The target was the bacterial group 1 truncated hemoglobin GlbN, a member of a family of compact heme proteins.

Target sequence: MFVTGSPRSATAGSPPSTQAGSQKTLYERLGGYDAISAVVSDFGNRLFADPKLASSFGGLPPDRQARFKQLNVLMVCAATGGPCTYIGRAMPATHQGMKITDIQFDQVAAHLVTTLDKFKVPQPEKGELLAIIGGLRGDIVGK

Starting binder, a 71-residue minibinder: SPEEILKSNIERLSTLSRELERDERRLRRLSRSKGASREERRRLERKVRRQIRRIDKVFIYSIFFIASILN

Modelled complex:
């Protein structure tokens, strides 16, 4: 959410006291932990419901869906400059060399865009989030 | 362990995000400067692109990794 979205950047009069922009992290500009948690909850629910992603996300019972969301909040917080650290216990599993298809990548990216649009994330912050995520195709697909 | 991998990935994201933000600010300054070398600007652009790709790879891989360890 863009709480300080004053129209002052469109001012006709003075040069540039608003030009300096915020020194805030993307985490802060998105509205911090609670806002990110809401975004991640919506995003996660779209992943869980998508039949094209069922091999990866379709088998999670409700307690695992909740844990998925918690861990994704931590990842988004870290990626946007927030103060989150991982606290958790060991889990069994090793999954090196996962093959993520073009279709899976596209569906995940599309759900993120849909979620950001639902929450009316402003274009500058949306662009920053998508730049973090959207350069991946060549590096991840087929790996 | 999966928990250690996830913790490492979250820490890497935090570090990479801070580095990217710093380099993006520097790139914006170079792009506005009349005296900036084209070669320096292009070198920084390539660095920023590599940083973005590394962050994105860690992030998306981690989305699928988390789903796989929770199944």
């Amino acid at each position: 959410m863009f709480v300080t979205g004053s129209p002052r950047s469109a001012t006709a009069g003075s040069p540039p006291s608003t030009q300096a922009g915020s020194q805030k992290t993307l985490y802060e500009r998105l509205g911090g932990y609670d806002a990110i948690s809401a975004v991640v909850s919506d995003f996660g629910n779209r992943l869980f419901a998508d039949p094209k992603l069922a091999s990866s996300f379709g088998g999670l019972p409700p307690d695992r869906q909740a844990r998925f969301k918690q861990l994704n909040v931590l990842m988004v917080c870290a990626a946007t400059g927030g103060p989150c650290t991982y606290i958790g216990r060991a889990m069994p599993a090793t999954h090196q060399g996962m093959k993520i298809t073009d279709i899976q990548f596209d569906q995940v990216a599309a759900h993120l865009v849909t979620t950001l649009d639902k929450f009316k994330v402003p274009q500058p912050e949306k662009g920053e989030l998508l730049a973090i995520i959207g350069g991946l195709r060549g590096d991840i697909v087929g790996k | 362990s999966p928990e250690e991998i996830l913790k490492s990935n979250i820490e890497r994201l935090s570090t990479l995000s801070r580095e990217l933000e710093r380099d993006e600010r520097r790139l914006r300054r170079l792009s506005r400067s009349k005296g900036a070398s084209r070669e320096e600007r292009r070198r920084l652009e390539r660095k920023v692109r590599r940083q973005i790709r590394r962050i994105d790879k860690v992030f998306i891989y981690s989305i699928f990794f988390i789903a796989s360890i929770l199944n």

The site was a largely hydrophobic, helical surface. Binder helix 1 lay along target L71, L74, M75, A78, A79 and Y86, while helix 2 reached target F43, F57, F68, M98, V108 and I140. All structures and effects on binding came from computational prediction, not measurement.

Variant 1 combined I55→V, Y61→E and A67→K and scored below the incumbent, the best design so far. In the incumbent, I55 had packed on target I132, Y61 on target M98, and A67 on target F57 and F68. The variant had no reliable pose, but placing charges against nonpolar side chains was a plausible cause.

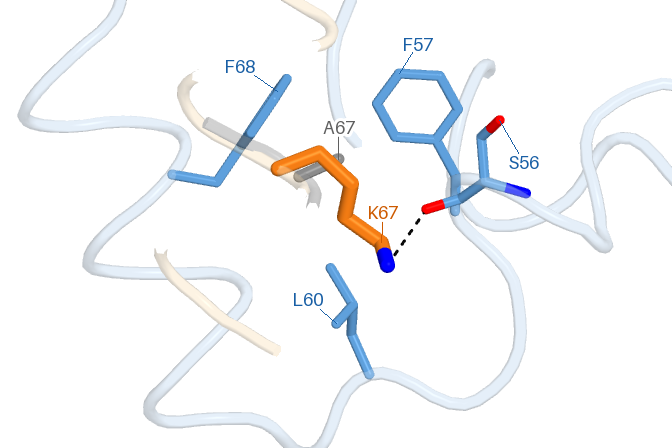
A67→K near target S56, F57, L60 and F68, with the old side chain gray, the new one orange and target residues blue. These views use one predicted model apiece and draw its polar contacts as dashes; the text counts only contacts that most of the models share.

With I10→M and E21→H, variant 2 left predicted affinity essentially unchanged. M10 kept the isoleucine's contacts with target L74, M75 and Y86 and also reached A78 and T85. H21 only grazed target Q23, where E21 had made no stable contact. The wider packing brought no net gain, and neither substitution was retained.

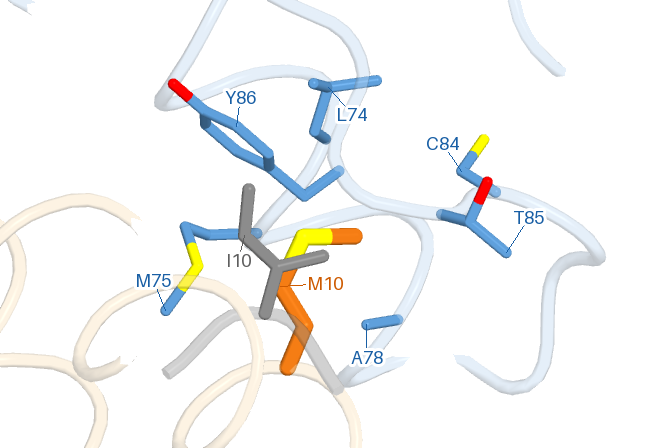
I10→M with target L74, M75, A78, T85 and Y86.

Variant 3 carried R53→A, D56→P and Y61→F, and predicted affinity decreased. R53 had been peripheral, Y61 had touched target M98, and D56 had packed on target I132 and L136 while hydrogen-bonding to the I133 backbone. No dependable pose emerged. Proline could have removed that bond and distorted helix 2, although its effect was not isolated.

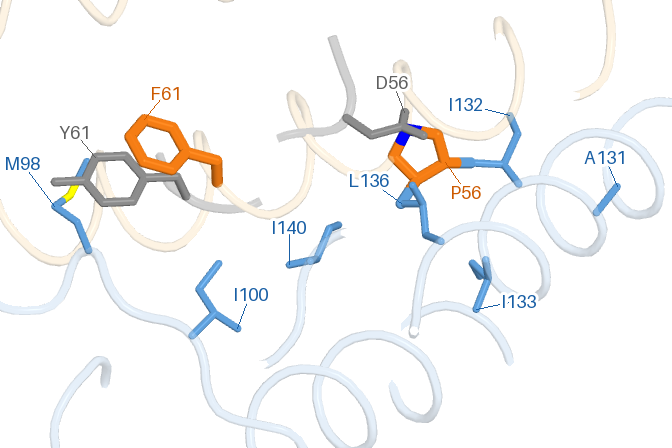
D56→P and Y61→F with target M98, I132, I133 and L136.

Variant 4, bearing E21→R, R53→L and L70→F, scored far below the incumbent. Of the original residues, only L70 had been well engaged, packing on target R64, R67 and F68 and making a backbone hydrogen bond to R64. A rigid ring may have fitted poorly there, but the complex was too uncertain to show this.

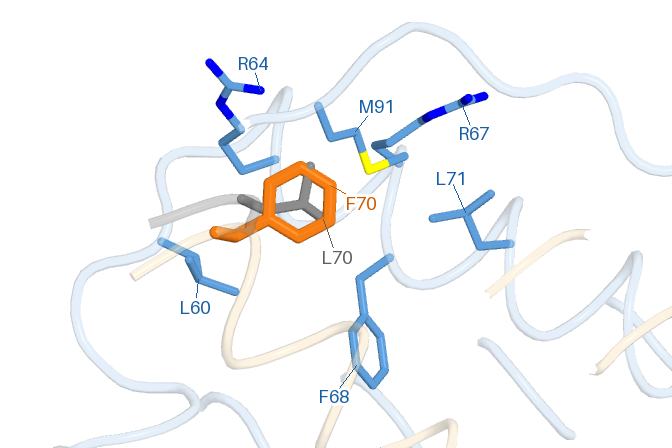
L70→F with target L60, R64, R67 and F68.

P2→A, S17→D and I63→L together lowered predicted affinity in variant 5. P2 had rested on target M91, P92 and A93, S17 had hydrogen-bonded to the target A79 backbone, and I63 had sat among target F43, F57 and F68. Aspartate cannot ordinarily donate a side-chain hydrogen bond, and leucine branches differently from isoleucine. Either could have mattered, but no credible pose was obtained.

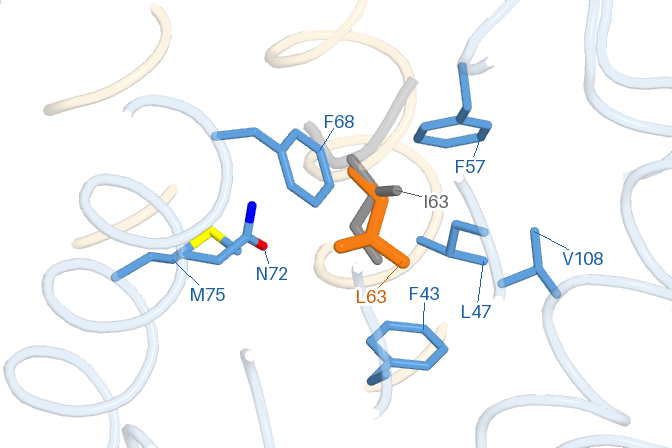
I63→L with target F43, F57 and F68.

Variant 6 introduced P2→M, K7→D and F59→H, and predicted affinity fell sharply. Besides altering the loop contact at P2, it replaced K7, which had lain on target Y86, and F59, which had packed on target M75, V76 and I133. Its placement was unreliable, though polar histidine seemed ill suited to that hydrophobic patch.

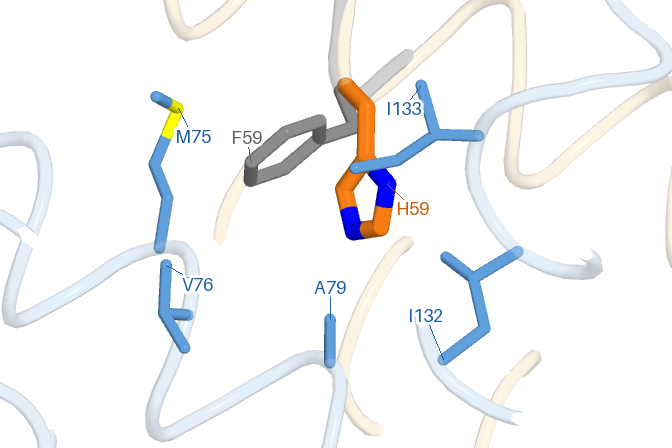
F59→H with target M75, V76 and I133, the variant laid onto the earlier design's pose.

Variant 7 contained K7→A, I10→M and N71→K and scored above the incumbent. A7 gave up the contact with target Y86, and M10 again extended to target A78 and T85. N71 had hydrogen-bonded to the target S56 backbone, whereas the longer K71 bonded to those of target S55 and G58. Since I10→M had brought no gain in variant 2, the other substitutions or the combination may have been responsible. All three were carried forward.

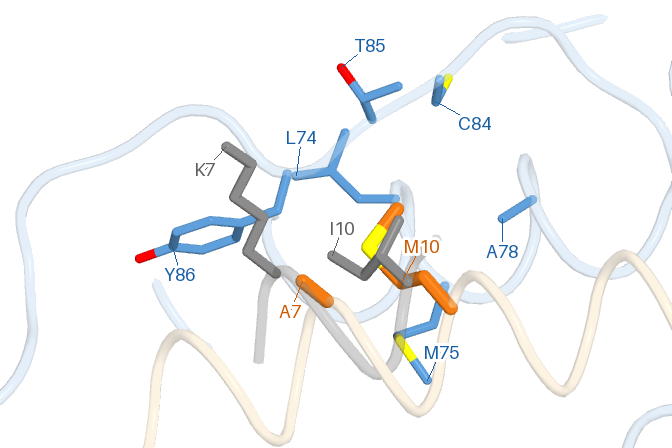
I10→M and K7→A with target L74, M75, A78, T85 and Y86.

For variant 8, with L13→Y, F64→Y and A67→S, the predicted decrease in affinity was large. L13 had touched target A79, F64 had nestled among target S56, F57, M98, I100, Q104 and V108, and A67 had faced target F57 and F68. Each substitution added a hydroxyl in mostly nonpolar surroundings, where shedding water is costly. Without a trustworthy pose, this explanation remained tentative.

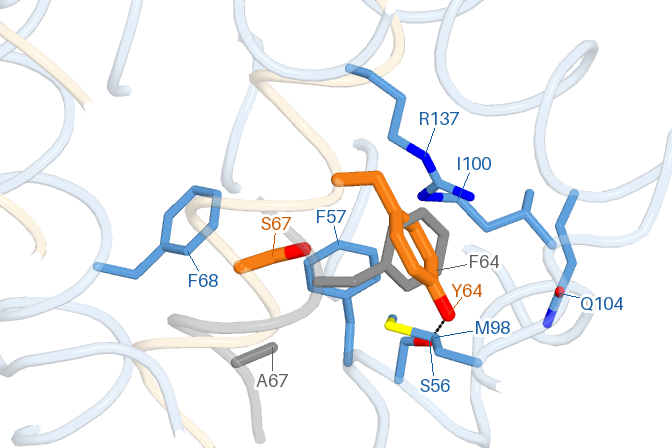
F64→Y and A67→S with target F57, F68, M98, I100 and Q104.

Variant 9 made the single substitution F59→M and scored far above the incumbent. F59 had packed on target V76 and I133, whereas M59 packed on M75, V76 and A79, and the binder shifted. Binder L13 gained target A78, and S17 gained packing on target A79 and a hydrogen bond to the G81 backbone. These gains apparently outweighed losses that included a salt bridge between binder E24 and target R137. Flexible yet nonpolar, methionine probably let both helices settle better than the ring had. This variant became the incumbent.

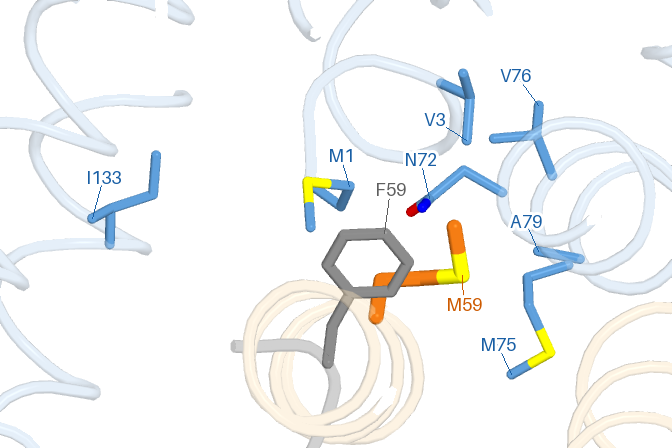
F59→M with target M75, V76, A79 and I133.

L13→H, D56→Q and F65→Y, combined in variant 10, strongly decreased predicted affinity. L13 had covered target M75, A78 and A79, but H13 retained only A79. Q56 lost the aspartate's hydrogen bonds to target M1 and T4 and merely brushed the stretch from L130 to L136, while Y65 kept the contact with target M98. The pose moved, and binder S17 lost its hold on target A79, suggesting that helix 1 had loosened.

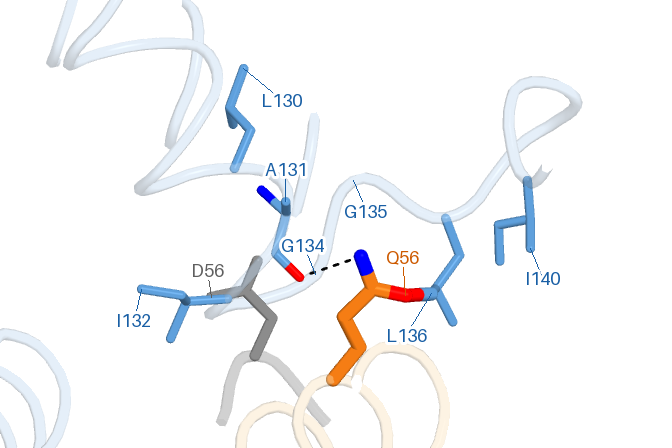
D56→Q with target L130, A131, G134, G135 and L136.

Variant 11 comprised E4→S, K57→F and L70→Q and fell far below the incumbent. S4 lost the contact with target M91, and F57 of the binder added target I140 to the lysine's partners, L136 and D139. Q70 still lay against target R64, R67 and F68 and also reached L60, but without the backbone hydrogen bond. Replacing leucine with an amide, or removing a positive charge beside target D139, may have been costly despite the added packing.

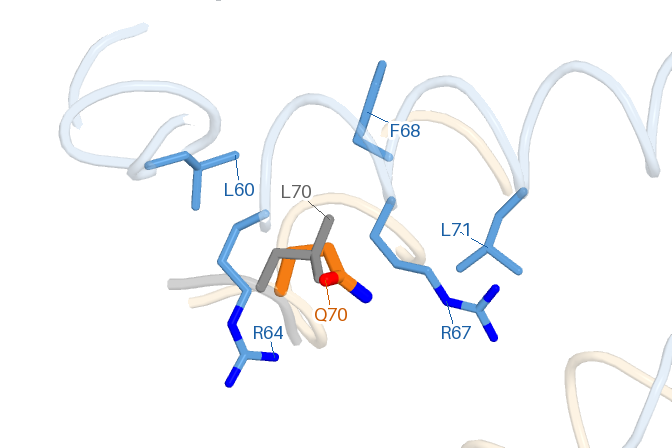
L70→Q with target L60, R64, R67 and F68.

In variant 12, I60→M and K71→Q increased predicted affinity. I60 had touched target M1 and I140, whereas M60 reached F105 and A109 while keeping I140, and binder I63 gained target V108. Q71 traded the lysine's hydrogen bonds to the target A54, S55 and G58 backbones for one to S56. Better filling of the hydrophobic surface was a reasonable explanation, although the substitutions were not separated. Both were retained.

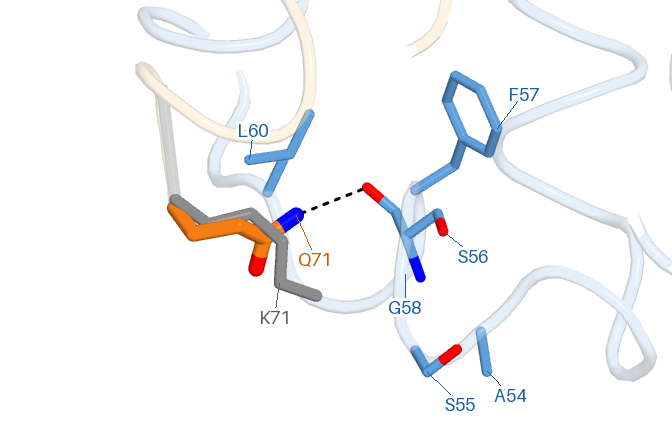
K71→Q with target A54, S55, S56 and G58.

Variant 13 paired E3→K with E21→Q and scored below the incumbent. E3 had packed on target Y86, but K3 only skimmed Y86 and R89. Neutral Q21 lost the salt bridge that E21 had by then formed with target R29. Both substitutions removed negative charge near target arginines, which probably weakened electrostatic complementarity.

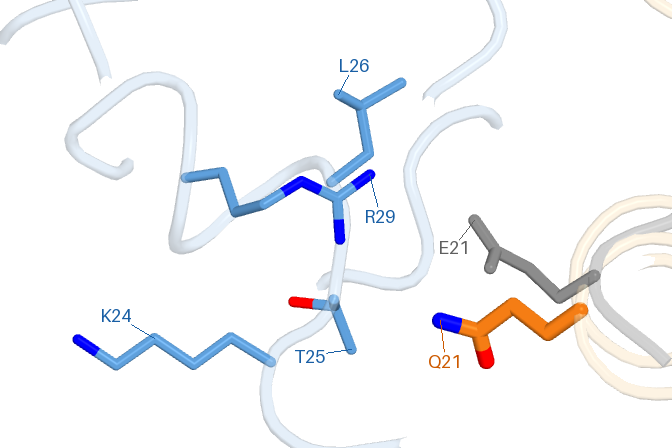
E21→Q with target T25 and R29.

S8→A and D56→V, in variant 14, made no appreciable difference to predicted affinity. A8 lost the serine's hydrogen bond to the target M91 backbone. V56 exchanged contacts with target M1 and F2 for packing on L129, I132 and L136, which may have offset the lost hydrogen bonds. The incumbent was kept.

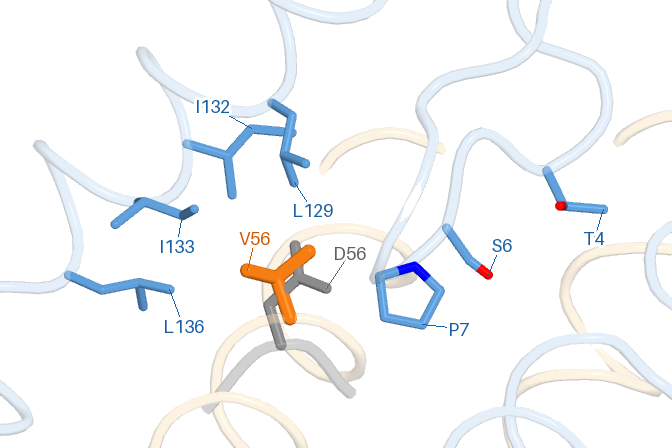
D56→V with target L129, I132 and L136.

Variant 15 carried S8→V alone and scored level with the incumbent. Valine made only glancing contact with target M91 and could not preserve the serine's hydrogen bond, implying that this bond contributed little. The substitution was not adopted.

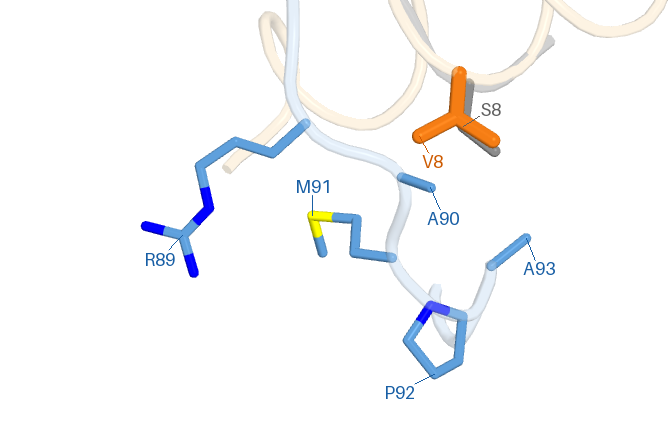
S8→V with target A90, M91 and P92.

With L6→N and Y61→R, variant 16 showed a steep drop in predicted affinity. L6 had packed on target L71, which N6 scarcely reached. Y61 had spanned target M98, I100, I140 and K143, but R61 retained only I140, and binder M10 lost target T85 and Y86. Polar replacements thus appeared to erode packing on both helices, and arginine may also have been repelled by target K143.

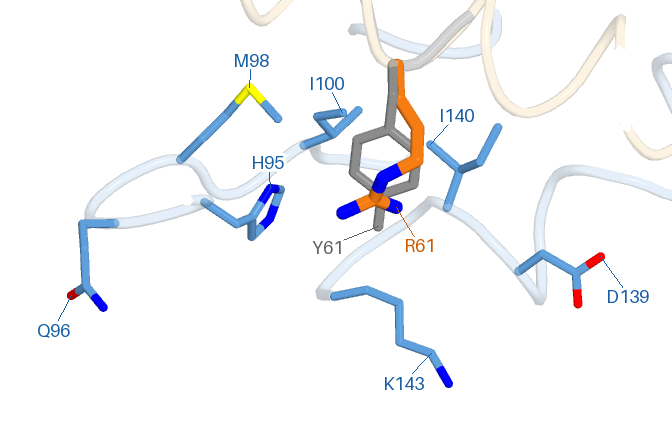
Y61→R with target M98, I100, I140 and K143.

The best design overall was variant 12, which scored far above the starting binder and had a confidently predicted interface. Its net substitutions were K7→A, I10→M, F59→M, I60→M and N71→Q.

Final sequence: SPEEILASNMERLSTLSRELERDERRLRRLSRSKGASREERRRLERKVRRQIRRIDKVMMYSIFFIASILQ

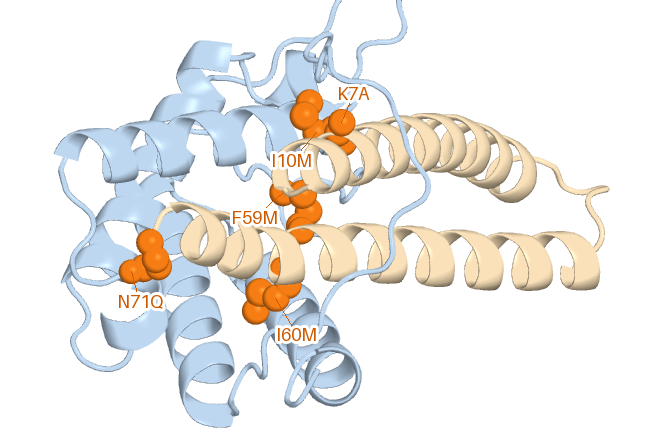
The final complex, with the target pale blue, the binder pale orange and side chains that differ from the start as orange spheres.

The predictions favored a hydrophobic face spanning both binder helices. The clearest preference was for methionine over phenylalanine at binder position 59, against target M75, V76 and A79. Methionine at 60, reaching target F105 and A109, and at 10, beside target L74 and Y86, was supported only in combination. The favored designs also kept aliphatic residues at binder positions 6, 13, 63 and 70, aromatics at 61 and 64, and a small alanine at 67 against target F57 and F68.

At the rim, the predictions favored binder S17 and Q71 as partners for the target backbone, E21 opposite target R29, and basic residues at 53 and 57 near target D139. Binder position 8 was tolerant, and 56 accepted valine alongside S8→A. Proline within helix 2, loss of the acidic residues at 3 and 21, and polar or charged groups on the hydrophobic face all appeared disfavored, although these warnings rested on variants with several substitutions.